# Side-chain swaps in a minibinder against mouse HAPLN3

The target is the Ig-like V-type domain of mouse hyaluronan and proteoglycan link protein 3.

Target sequence: KLVVETTEESLFSHQGASVTLPCHYHYEPALASPRHVRVKWWKLSENGAPEQDVLVVIGQRHRSFGDYQGRVQLRQDKQQEVSLELRDLRLEDSGRYRCEVIDGLEDESGLVELELR

Starting binder: MESKKERRRRRKREEIEELIEKARKMEEEFEKNEFSPEELKALFEEYDEIFIEILDILEDGDVEDEDGEFDNILFEMDTFARKMRKKLKKLLQ

Folding the sequences together gives this model.
């Protein structure tokens, strides 16, 4: 079973800084061999604003979207880490983000909340 | 006259194009028909196998894609697979 782990506590930062939105995945029980996973980060709709795609990663390929172009990448310091690095923070980056990990028919996601002060 | 390496690159491009055509037909089937959960699961699994096959060829290298045509199609297929998964989940509820 695919499991996705994020943080329950809101992350706080300020304009111009960089932040890492944590996301890790694992299997219960652990798998014997690696699988093809796909990762999508997006910002949830809020206050009438629509959802915004942020980053999609497929194998060695990635695509960032809209105002996030040039400011995002996956951080994969550990095996099965798919955290989002977001640079040059803007006030409009505040909000809720979702990390989705997809493996064939299985998909799981976690929520990360970011607040700029 | 085409070199051995150029011939291999052309064969890989042709293989990907065949896989894309097959995927497009499945996309049409998905849009035209109603499915049982079992039928949709089977269609999705075949579609996902094609997606992985295309990805493996692209990641192996030596494929001409200077305009990003195949990359665009790969990301479009990922989006379509999400649509199929969402429908399958609704049918299973």
């Amino acid at each position: 079973k695919l499991v996705v782990e994020t943080t329950e506590e809101s992350l706080f930062s300020h304009q111009g800084a960089s932040v890492t939105l944590p996301c890790h995945y694992h299997y219960e029980p652990a798998l014997a061999s690696p699988r093809h996973v796909r990762v999508k980060w997006w910002k949830l709709s809020e206050n009438g604003a629509p959802e915004q795609d942020v980053l999609v990663v497929i194998g060695q390929r990635h695509r960032s979207f809209g105002d996030y172009q040039g400011r995002v990448q996956l951080r994969q310091d550990k095996q099965q880490e798919v955290s989002l690095e977001l640079r040059d923070l803007r006030l409009e980056d505040s909000g809720r983000y979702r990390c989705e990990v997809i493996d064939g028919l299985e998909d799981e996601s976690g929520l990360v909340e970011l607040e700029l002060r | 006259m085409e070199s051995k390496k150029e011939r291999r690159r052309r064969r890989k491009r042709e293989e990907i194009e065949e896989l894309i055509e097959k995927a497009r037909k499945m996309e049409e089937e998905f849009e035209k028909n109603e499915f049982s959960p079992e039928e949709l699961k089977a269609l999705f699994e075949e579609y996902d196998e094609i997606f992985i096959e295309i990805l493996d060829i692209l990641e192996d290298g030596d494929v001409e894609d200077e305009d990003g045509e195949f990359d665009n199609i790969l990301f479009e297929m990922d989006t379509f697979a999400r649509k199929m998964r969402k429908k399958l989940k609704k049918l299973l509820q």

Every structure and binding call here comes from prediction, and none has been measured.

## 1. Leu74→Ile

Binder Leu74, in helix 3, rests against target Ile58. The thing to know about Leu74→Ile is that it is predicted to weaken the interaction.

Isoleucine still reaches Ile58, but binder Glu59 loses its hold on target Gln60 and Arg61. Branching close to the backbone may alter how the helix seats. The starting binder remains the best design so far.

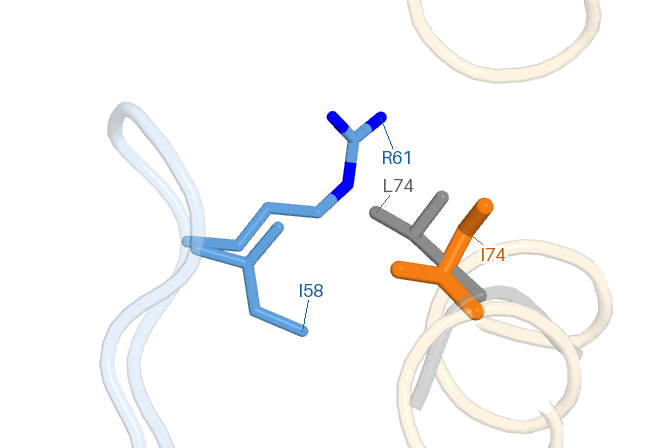
Leu74→Ile beside target Ile58 and Arg61, with the old side chain gray, the new one orange and the target's residues blue. The close-ups each come from a single predicted structure, whose polar contacts are dashed; the text counts only contacts that most of the models share.

## 2. Leu74→Phe

Here the same leucine gives way to an aromatic ring. Leu74→Phe on the target: probable impairment, according to the model.

The pose shifts. Phe74 meets target Arg63 and Phe65 instead of Ile58, while binder Lys41 and Phe44 come off target Leu105. The ring may be too bulky for the original arrangement, and leucine stays.

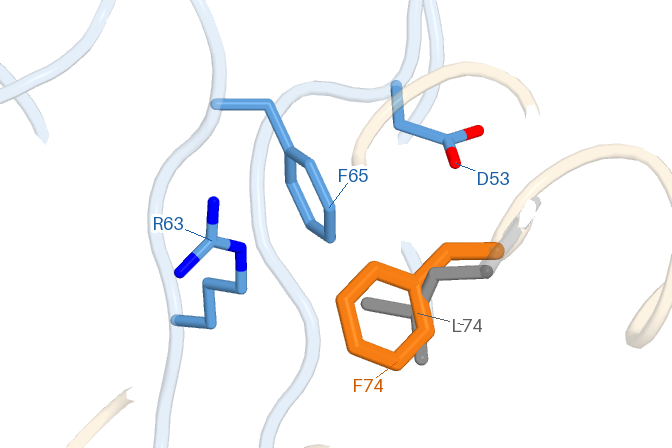
Leu74→Phe with target Asp53, Arg63 and Phe65, the old binder laid onto the new pose.

## 3. Phe44→His, Phe51→Glu, Ile52→Leu, Glu59→Ser

All four sit in binder helix 2. Phe44 covers target Gly104 and Leu105, Phe51 lies against Arg38 and Ile58, and Ile52 has no steady partner. Glu59 touches target Gly59, hydrogen-bonds to the Gln60 backbone and pairs with Arg61. The predicted effect on binding is strongly detrimental.

In a shifted pose, His44 keeps only target Leu105, Glu51 pairs with Arg38, Leu52 finds Ile58 and Arg61, and Ser59 merely grazes His62. Losing nonpolar surface and an acidic anchor together probably outweighs the gains, though no swap is isolated.

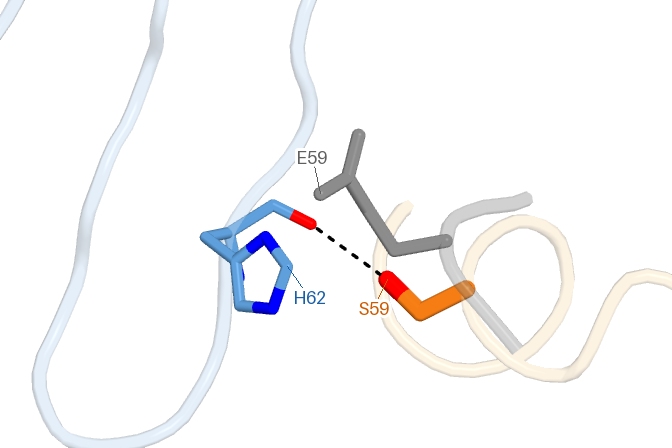
Glu59→Ser near target His62, the old binder laid onto the new pose.

## 4. Leu88→Met

Binder Leu88, in helix 3, only brushes target Leu105. Modeling suggests that, upon Leu88→Met, the binder loses affinity.

Methionine finds no steady partner, and binder Arg85 leaves target Leu105 for the Gly104 backbone and Asp107. Leucine may help hold this edge together, although so faint a contact is a thin explanation.

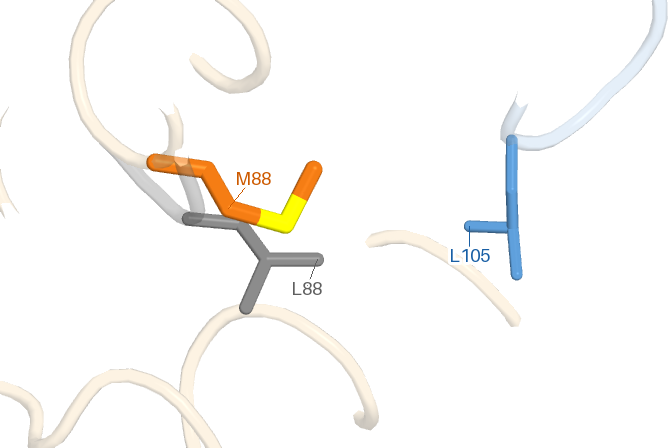
Leu88→Met near target Leu105.

## 5. Glu59→Tyr

This swap changes only the binder glutamate that grips target Gly59, Gln60 and Arg61. If tested, the design is predicted to come out far behind the best design so far.

Tyrosine makes no lasting contact, and a new salt bridge from binder Asp71 to target Arg63 does not compensate. A large neutral ring seems a poor substitute for a carboxylate beside an arginine and a loop backbone.

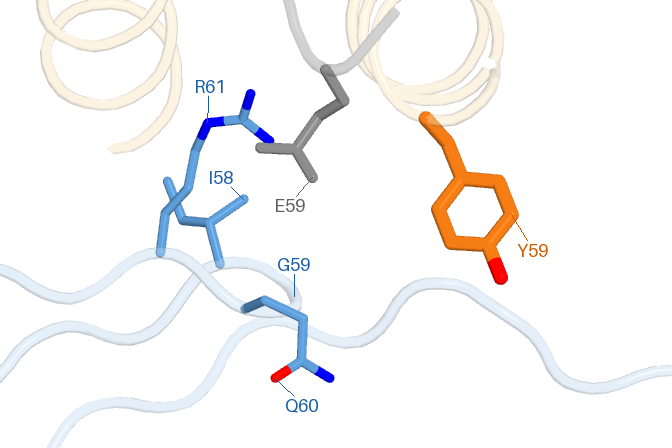
Glu59→Tyr with target Ile58, Gly59, Gln60 and Arg61.

## 6. Lys41→Thr, Phe44→Tyr, Asn72→Val, Leu74→Ile

Binder Lys41 and Phe44 both lean on target Leu105, Asn72 hydrogen-bonds to target Arg63, and Leu74 touches target Ile58. The thing to know about this set is that it weakens the modeled interaction.

Tyr44 adds a hydrogen bond to the target Gly104 backbone, and Ile74 also reaches target Arg61. However, Thr41 hardly reaches the target, and Val72 cannot make asparagine's side-chain hydrogen bond. Binder Glu59 lets go of target Gln60 and Arg61, as with Leu74→Ile alone, so that swap may explain part of the loss.

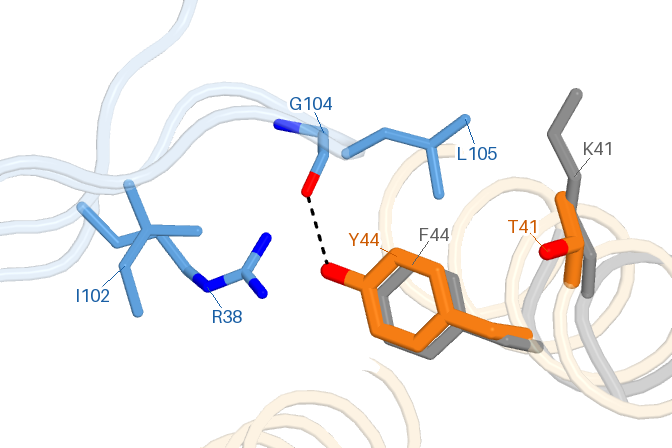
Phe44→Tyr and Lys41→Thr with target Arg38, Ile102, Gly104 and Leu105.

## 7. Leu58→Phe, Asp71→Thr, Leu74→Ile, Lys89→Met

Binder Leu58 skims target Arg61, while Asp71 forms a salt bridge with it. Binder Leu74 touches target Ile58, and Lys89 pairs with target Asp107. These swaps on the target: a predicted impairment.

Phe58 adds little, Thr71 offers target Arg61 a hydrogen bond in place of a charge, and Met89 gives up Asp107. Ile74 keeps its contact, but binder Glu59 again releases target Gln60 and Arg61. The lost charge pairs are plausible culprits.

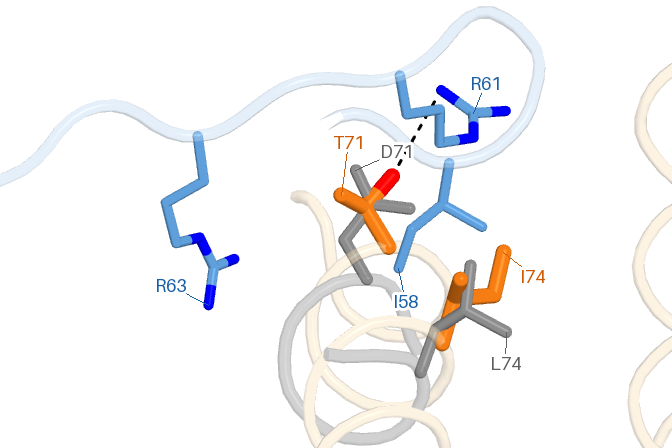
Asp71→Thr and Leu74→Ile with target Ile58, Arg61 and Arg63.

## 8. Leu58→Ile, Glu59→Asp, Leu74→Arg, Arg85→Val

Binder Leu58, Glu59 and Leu74 surround the target stretch from Ile58 to Arg61. Binder Arg85 lies over target Ile102 and Leu105, close to the like-charged Arg38. The computed effect on binding is severely detrimental.

The binder's new Ile58 has no steady contact, and Asp59 touches target Gln60 without a salt bridge. Arg74 hydrogen-bonds to the target Ile58 backbone but brings positive charge next to Arg61, while Val85 scarcely reaches the target. Repulsion and lost packing could both contribute, and the blame cannot be divided.

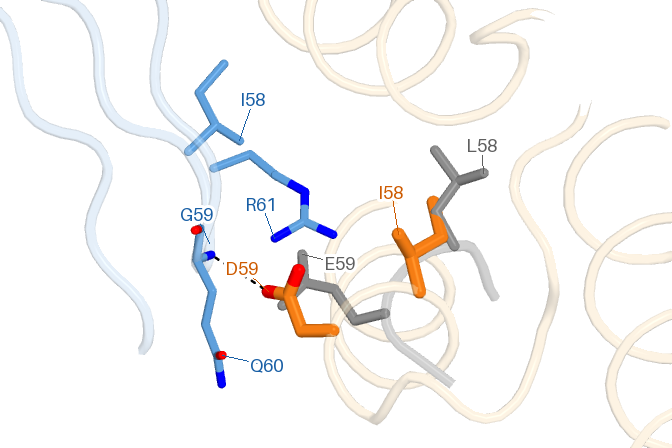
Glu59→Asp and Leu58→Ile with target Ile58, Gly59, Gln60 and Arg61.

## 9. Glu45→Met

Binder Glu45, in helix 2, sits against target Leu105. Modeling suggests that, upon Glu45→Met, the binder retains about the same affinity.

Methionine makes the same contact, which implies that the charge here matters little. Binder Asp56 and Arg85 pick up bonds to target His36 and Asp107, respectively, with no clear net benefit. The starting binder stays in place.

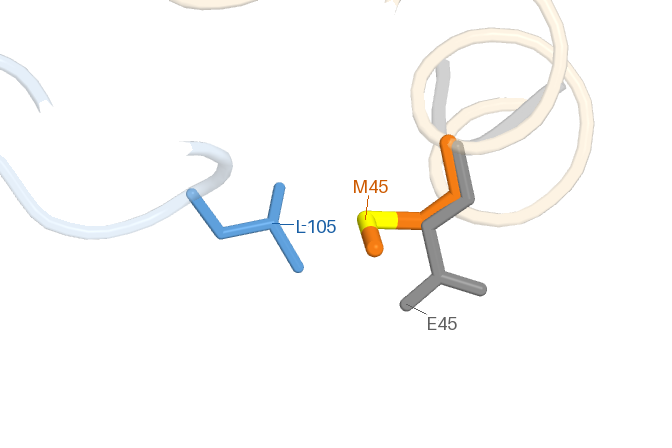
Glu45→Met beside target Leu105.

## 10. Glu45→Arg, Asp56→Ser, Arg85→Gln, Lys89→Asn

Binder Glu45 touches target Leu105, Asp56 has no steady partner, Arg85 covers target Ile102 and Leu105, and Lys89 pairs with target Asp107. If tested, this design is expected to trail the best design so far.

Arg45 keeps the contact with target Leu105, while Ser56 and Asn89 hold nothing. Gln85 touches only target Asp107, and binder Glu59 slips off target Gln60. Shortening and neutralizing both basic side chains near an aspartate may be the cost.

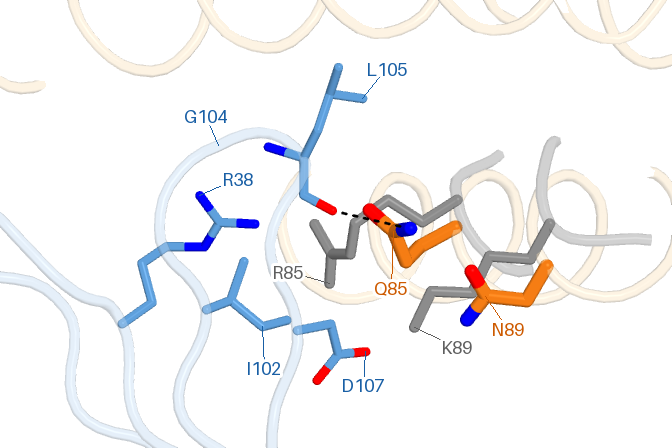
Arg85→Gln and Lys89→Asn with target Arg38, Ile102, Gly104, Leu105 and Asp107.

## 11. Glu15→Arg, Glu28→Ala, Glu59→Asp, Arg82→Asp

Binder Glu15 and Glu28, in helix 1, have no steady target contacts, and Glu59 holds target Gln60 and Arg61. Binder Arg82, in helix 3, pairs with target Glu100 but presses against the like-charged Lys40. The thing to know about these swaps is that they are predicted to strengthen the interaction.

Asp82 forms salt bridges with target Arg38 and Lys40, although binder Asp48 loses its own bridge to Arg38. Asp59 keeps target Gln60 and Arg61 in reach, and the helix 1 positions stay uninvolved. Turning repulsion into attraction at position 82 is an appealing explanation, but this design does not isolate it. All four swaps carry forward as the best design so far.

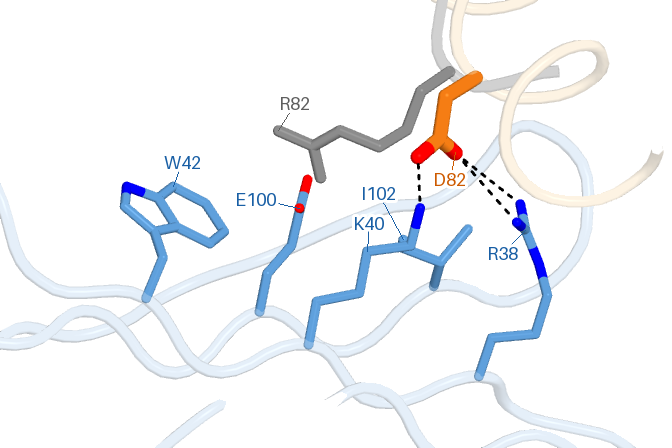
Arg82→Asp with target Arg38, Lys40, Trp42, Glu100 and Ile102.

## 12. Asp82→Val

Binder Asp82 now pairs with target Arg38 and Lys40. Asp82→Val on the target: a major impairment, by prediction.

Valine has no steady contact, and neighboring binder Asp78 loses its backbone hydrogen bond and packing with target Arg38. Binder Asp48 regains its bridge, which is not enough. This single swap suggests that the acid contributes attraction of its own, beyond simply avoiding repulsion. Asp82 stays.

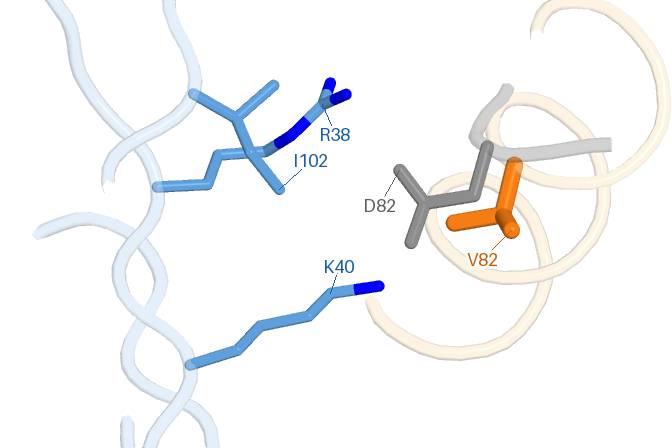
Asp82→Val with target Arg38, Lys40 and Ile102.

## 13. Asp78→Trp

Binder Asp78, one helical turn from Asp82, also pairs with target Arg38 and Lys40 and touches Ile58. The modeled effect of Asp78→Trp on binding is detrimental.

Tryptophan spreads across those residues and target Val56, but the salt bridges from both binder positions 78 and 82 disappear. The ring may crowd out the neighboring acid, and broader contact apparently cannot replace matching charge.

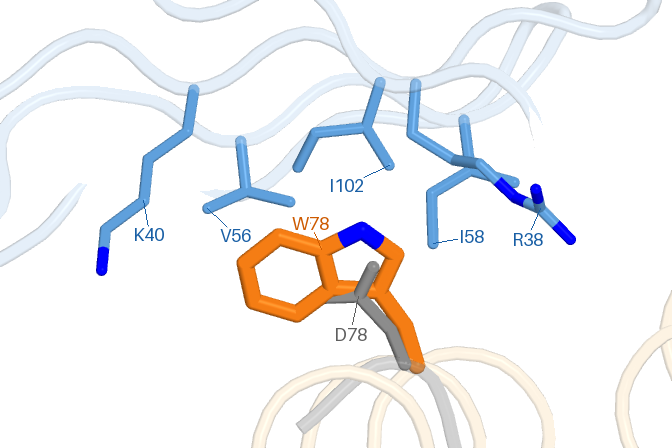
Asp78→Trp with target Arg38, Lys40, Val56, Ile58 and Ile102.

## 14. Glu45→Met, Asp48→Asn, Asp59→Val, Arg85→Asp

Binder Glu45 and Asp48 now just graze target Leu105 and Gly104, respectively, and Asp59 pairs with target Arg61. Binder Arg85 bridges to target Glu100 and Asp107 while covering Ile102 and Leu105. Modeling suggests that, upon these swaps, the binder loses a great deal of affinity.

The prediction settles on no reliable arrangement, so new contacts cannot be read. Chemically, Val59 removes a charge partner and Asp85 would face target acids, but either explanation is conjecture.

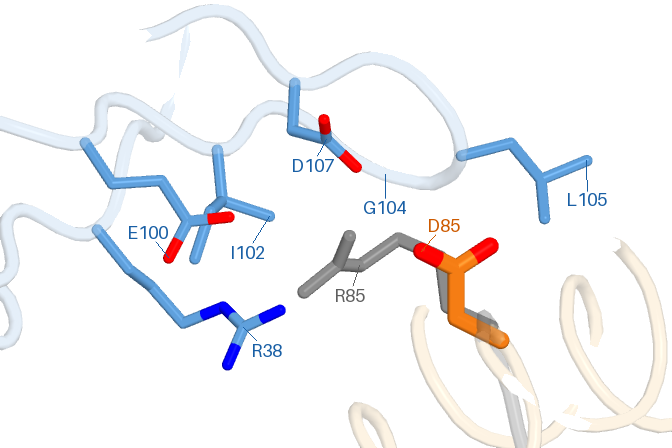
Arg85→Asp with target Arg38, Glu100, Ile102, Leu105 and Asp107, the variant laid onto the earlier design's pose.

## 15. Phe75→Leu

Binder Phe75, in helix 3, nestles among target Val56, Ile58, Arg61, His62 and Arg63. If tested, Phe75→Leu is predicted to fall far behind the best design so far.

Leucine reaches only target Val56 and Arg63. Hydrophobicity alone seems insufficient here, probably because it takes a broad, flat ring to span this patch of the target's strands.

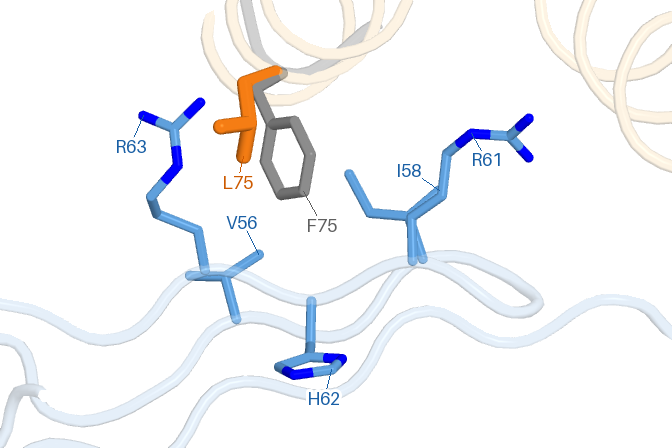
Phe75→Leu with target Val56, Ile58, Arg61, His62 and Arg63.

## 16. Leu74→Arg

In the best design so far, binder Leu74 lies against target Arg61. The thing to know about Leu74→Arg is that it weakens predicted binding.

Arginine keeps that contact but sets positive charge against positive charge. Binder Asp59 gains a hydrogen bond to the target Gln60 backbone yet loses its bridge to Arg61, and binder Leu58 comes away too. Repulsion is the likely reason, though the neutral replacements suggest that shape also matters here.

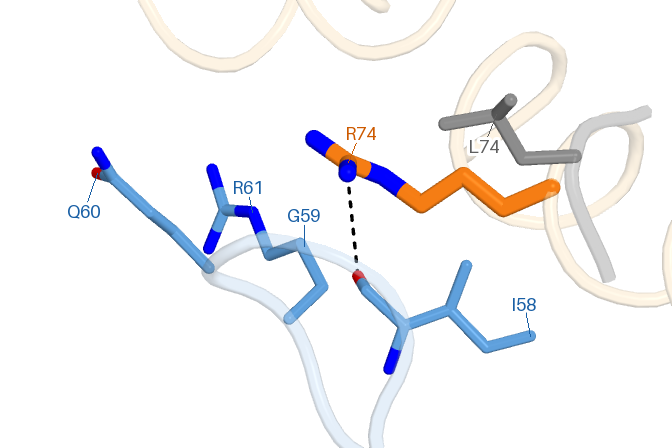
Leu74→Arg with target Ile58, Gly59, Gln60 and Arg61.

## 17. Leu55→Ser

Binder Leu55, in helix 2, rests against target Ile58 and Gly59. Leu55→Ser on the target: probable improvement, according to the model.

Serine hardly touches either residue, so its own contacts do not explain the gain. Elsewhere, binder Asp59 hydrogen-bonds to the target Gln60 backbone, Asp71 pairs with target Arg63, and Leu74 moves from target Arg61 to Ile58. The smaller side chain may give its neighbors room to settle. This swap is kept.

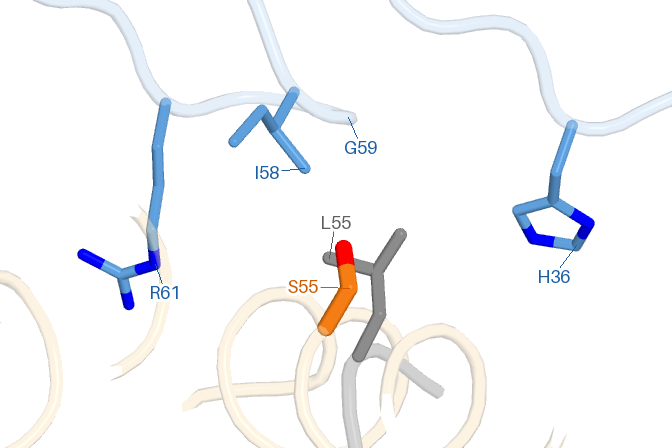
Leu55→Ser with target His36, Ile58, Gly59 and Arg61.

## The resulting binder

The best design overall carries Glu15→Arg, Glu28→Ala, Leu55→Ser, Glu59→Asp and Arg82→Asp. It is predicted to bind better than the starting binder, with a confidently modeled interface.

Final sequence: MESKKERRRRRKRERIEELIEKARKMEAEFEKNEFSPEELKALFEEYDEIFIEISDILDDGDVEDEDGEFDNILFEMDTFADKMRKKLKKLLQ

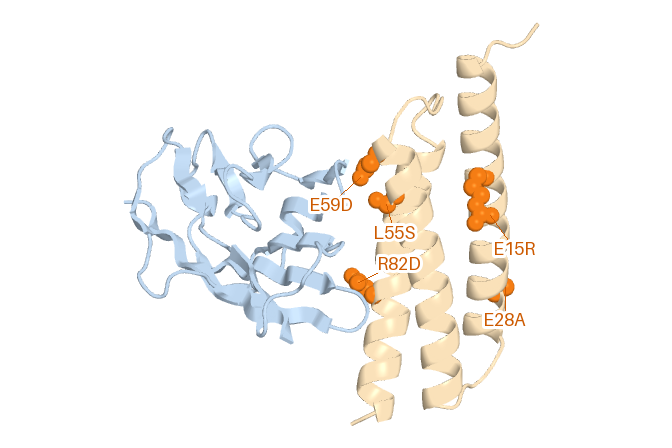
The whole final complex, with the target pale blue, the binder pale orange and the side chains that differ from the start as orange spheres.

## What this target wants

The predictions favor an aromatic anchor flanked by acids. Binder Phe75 spans target Val56, Ile58 and Arg61 through Arg63, with leucine the preferred neighbor at 74. Binder Asp78 and Asp82 meet target Arg38 and Lys40. An acid at binder position 59 holds target Gln60 and Arg61, while Asp71 and Asn72 add polar contacts around target Arg61 and Arg63.

At the other end, the favored design covers target Leu105 with binder Lys41, Phe44, Arg85 and Leu88. Its Arg85 pairs with target Glu100 and Asp107, and Lys89 with Asp107, although those basic positions were only changed in combinations. Binder position 45 tolerates methionine, and position 55 does better with serine than leucine.

The predictions argue against trading the acids at binder positions 59, 78 and 82 for neutral hydrophobic or aromatic side chains. They also disfavor shrinking Phe75, putting methionine at 88, and placing β-branching, an aromatic ring or positive charge at 74.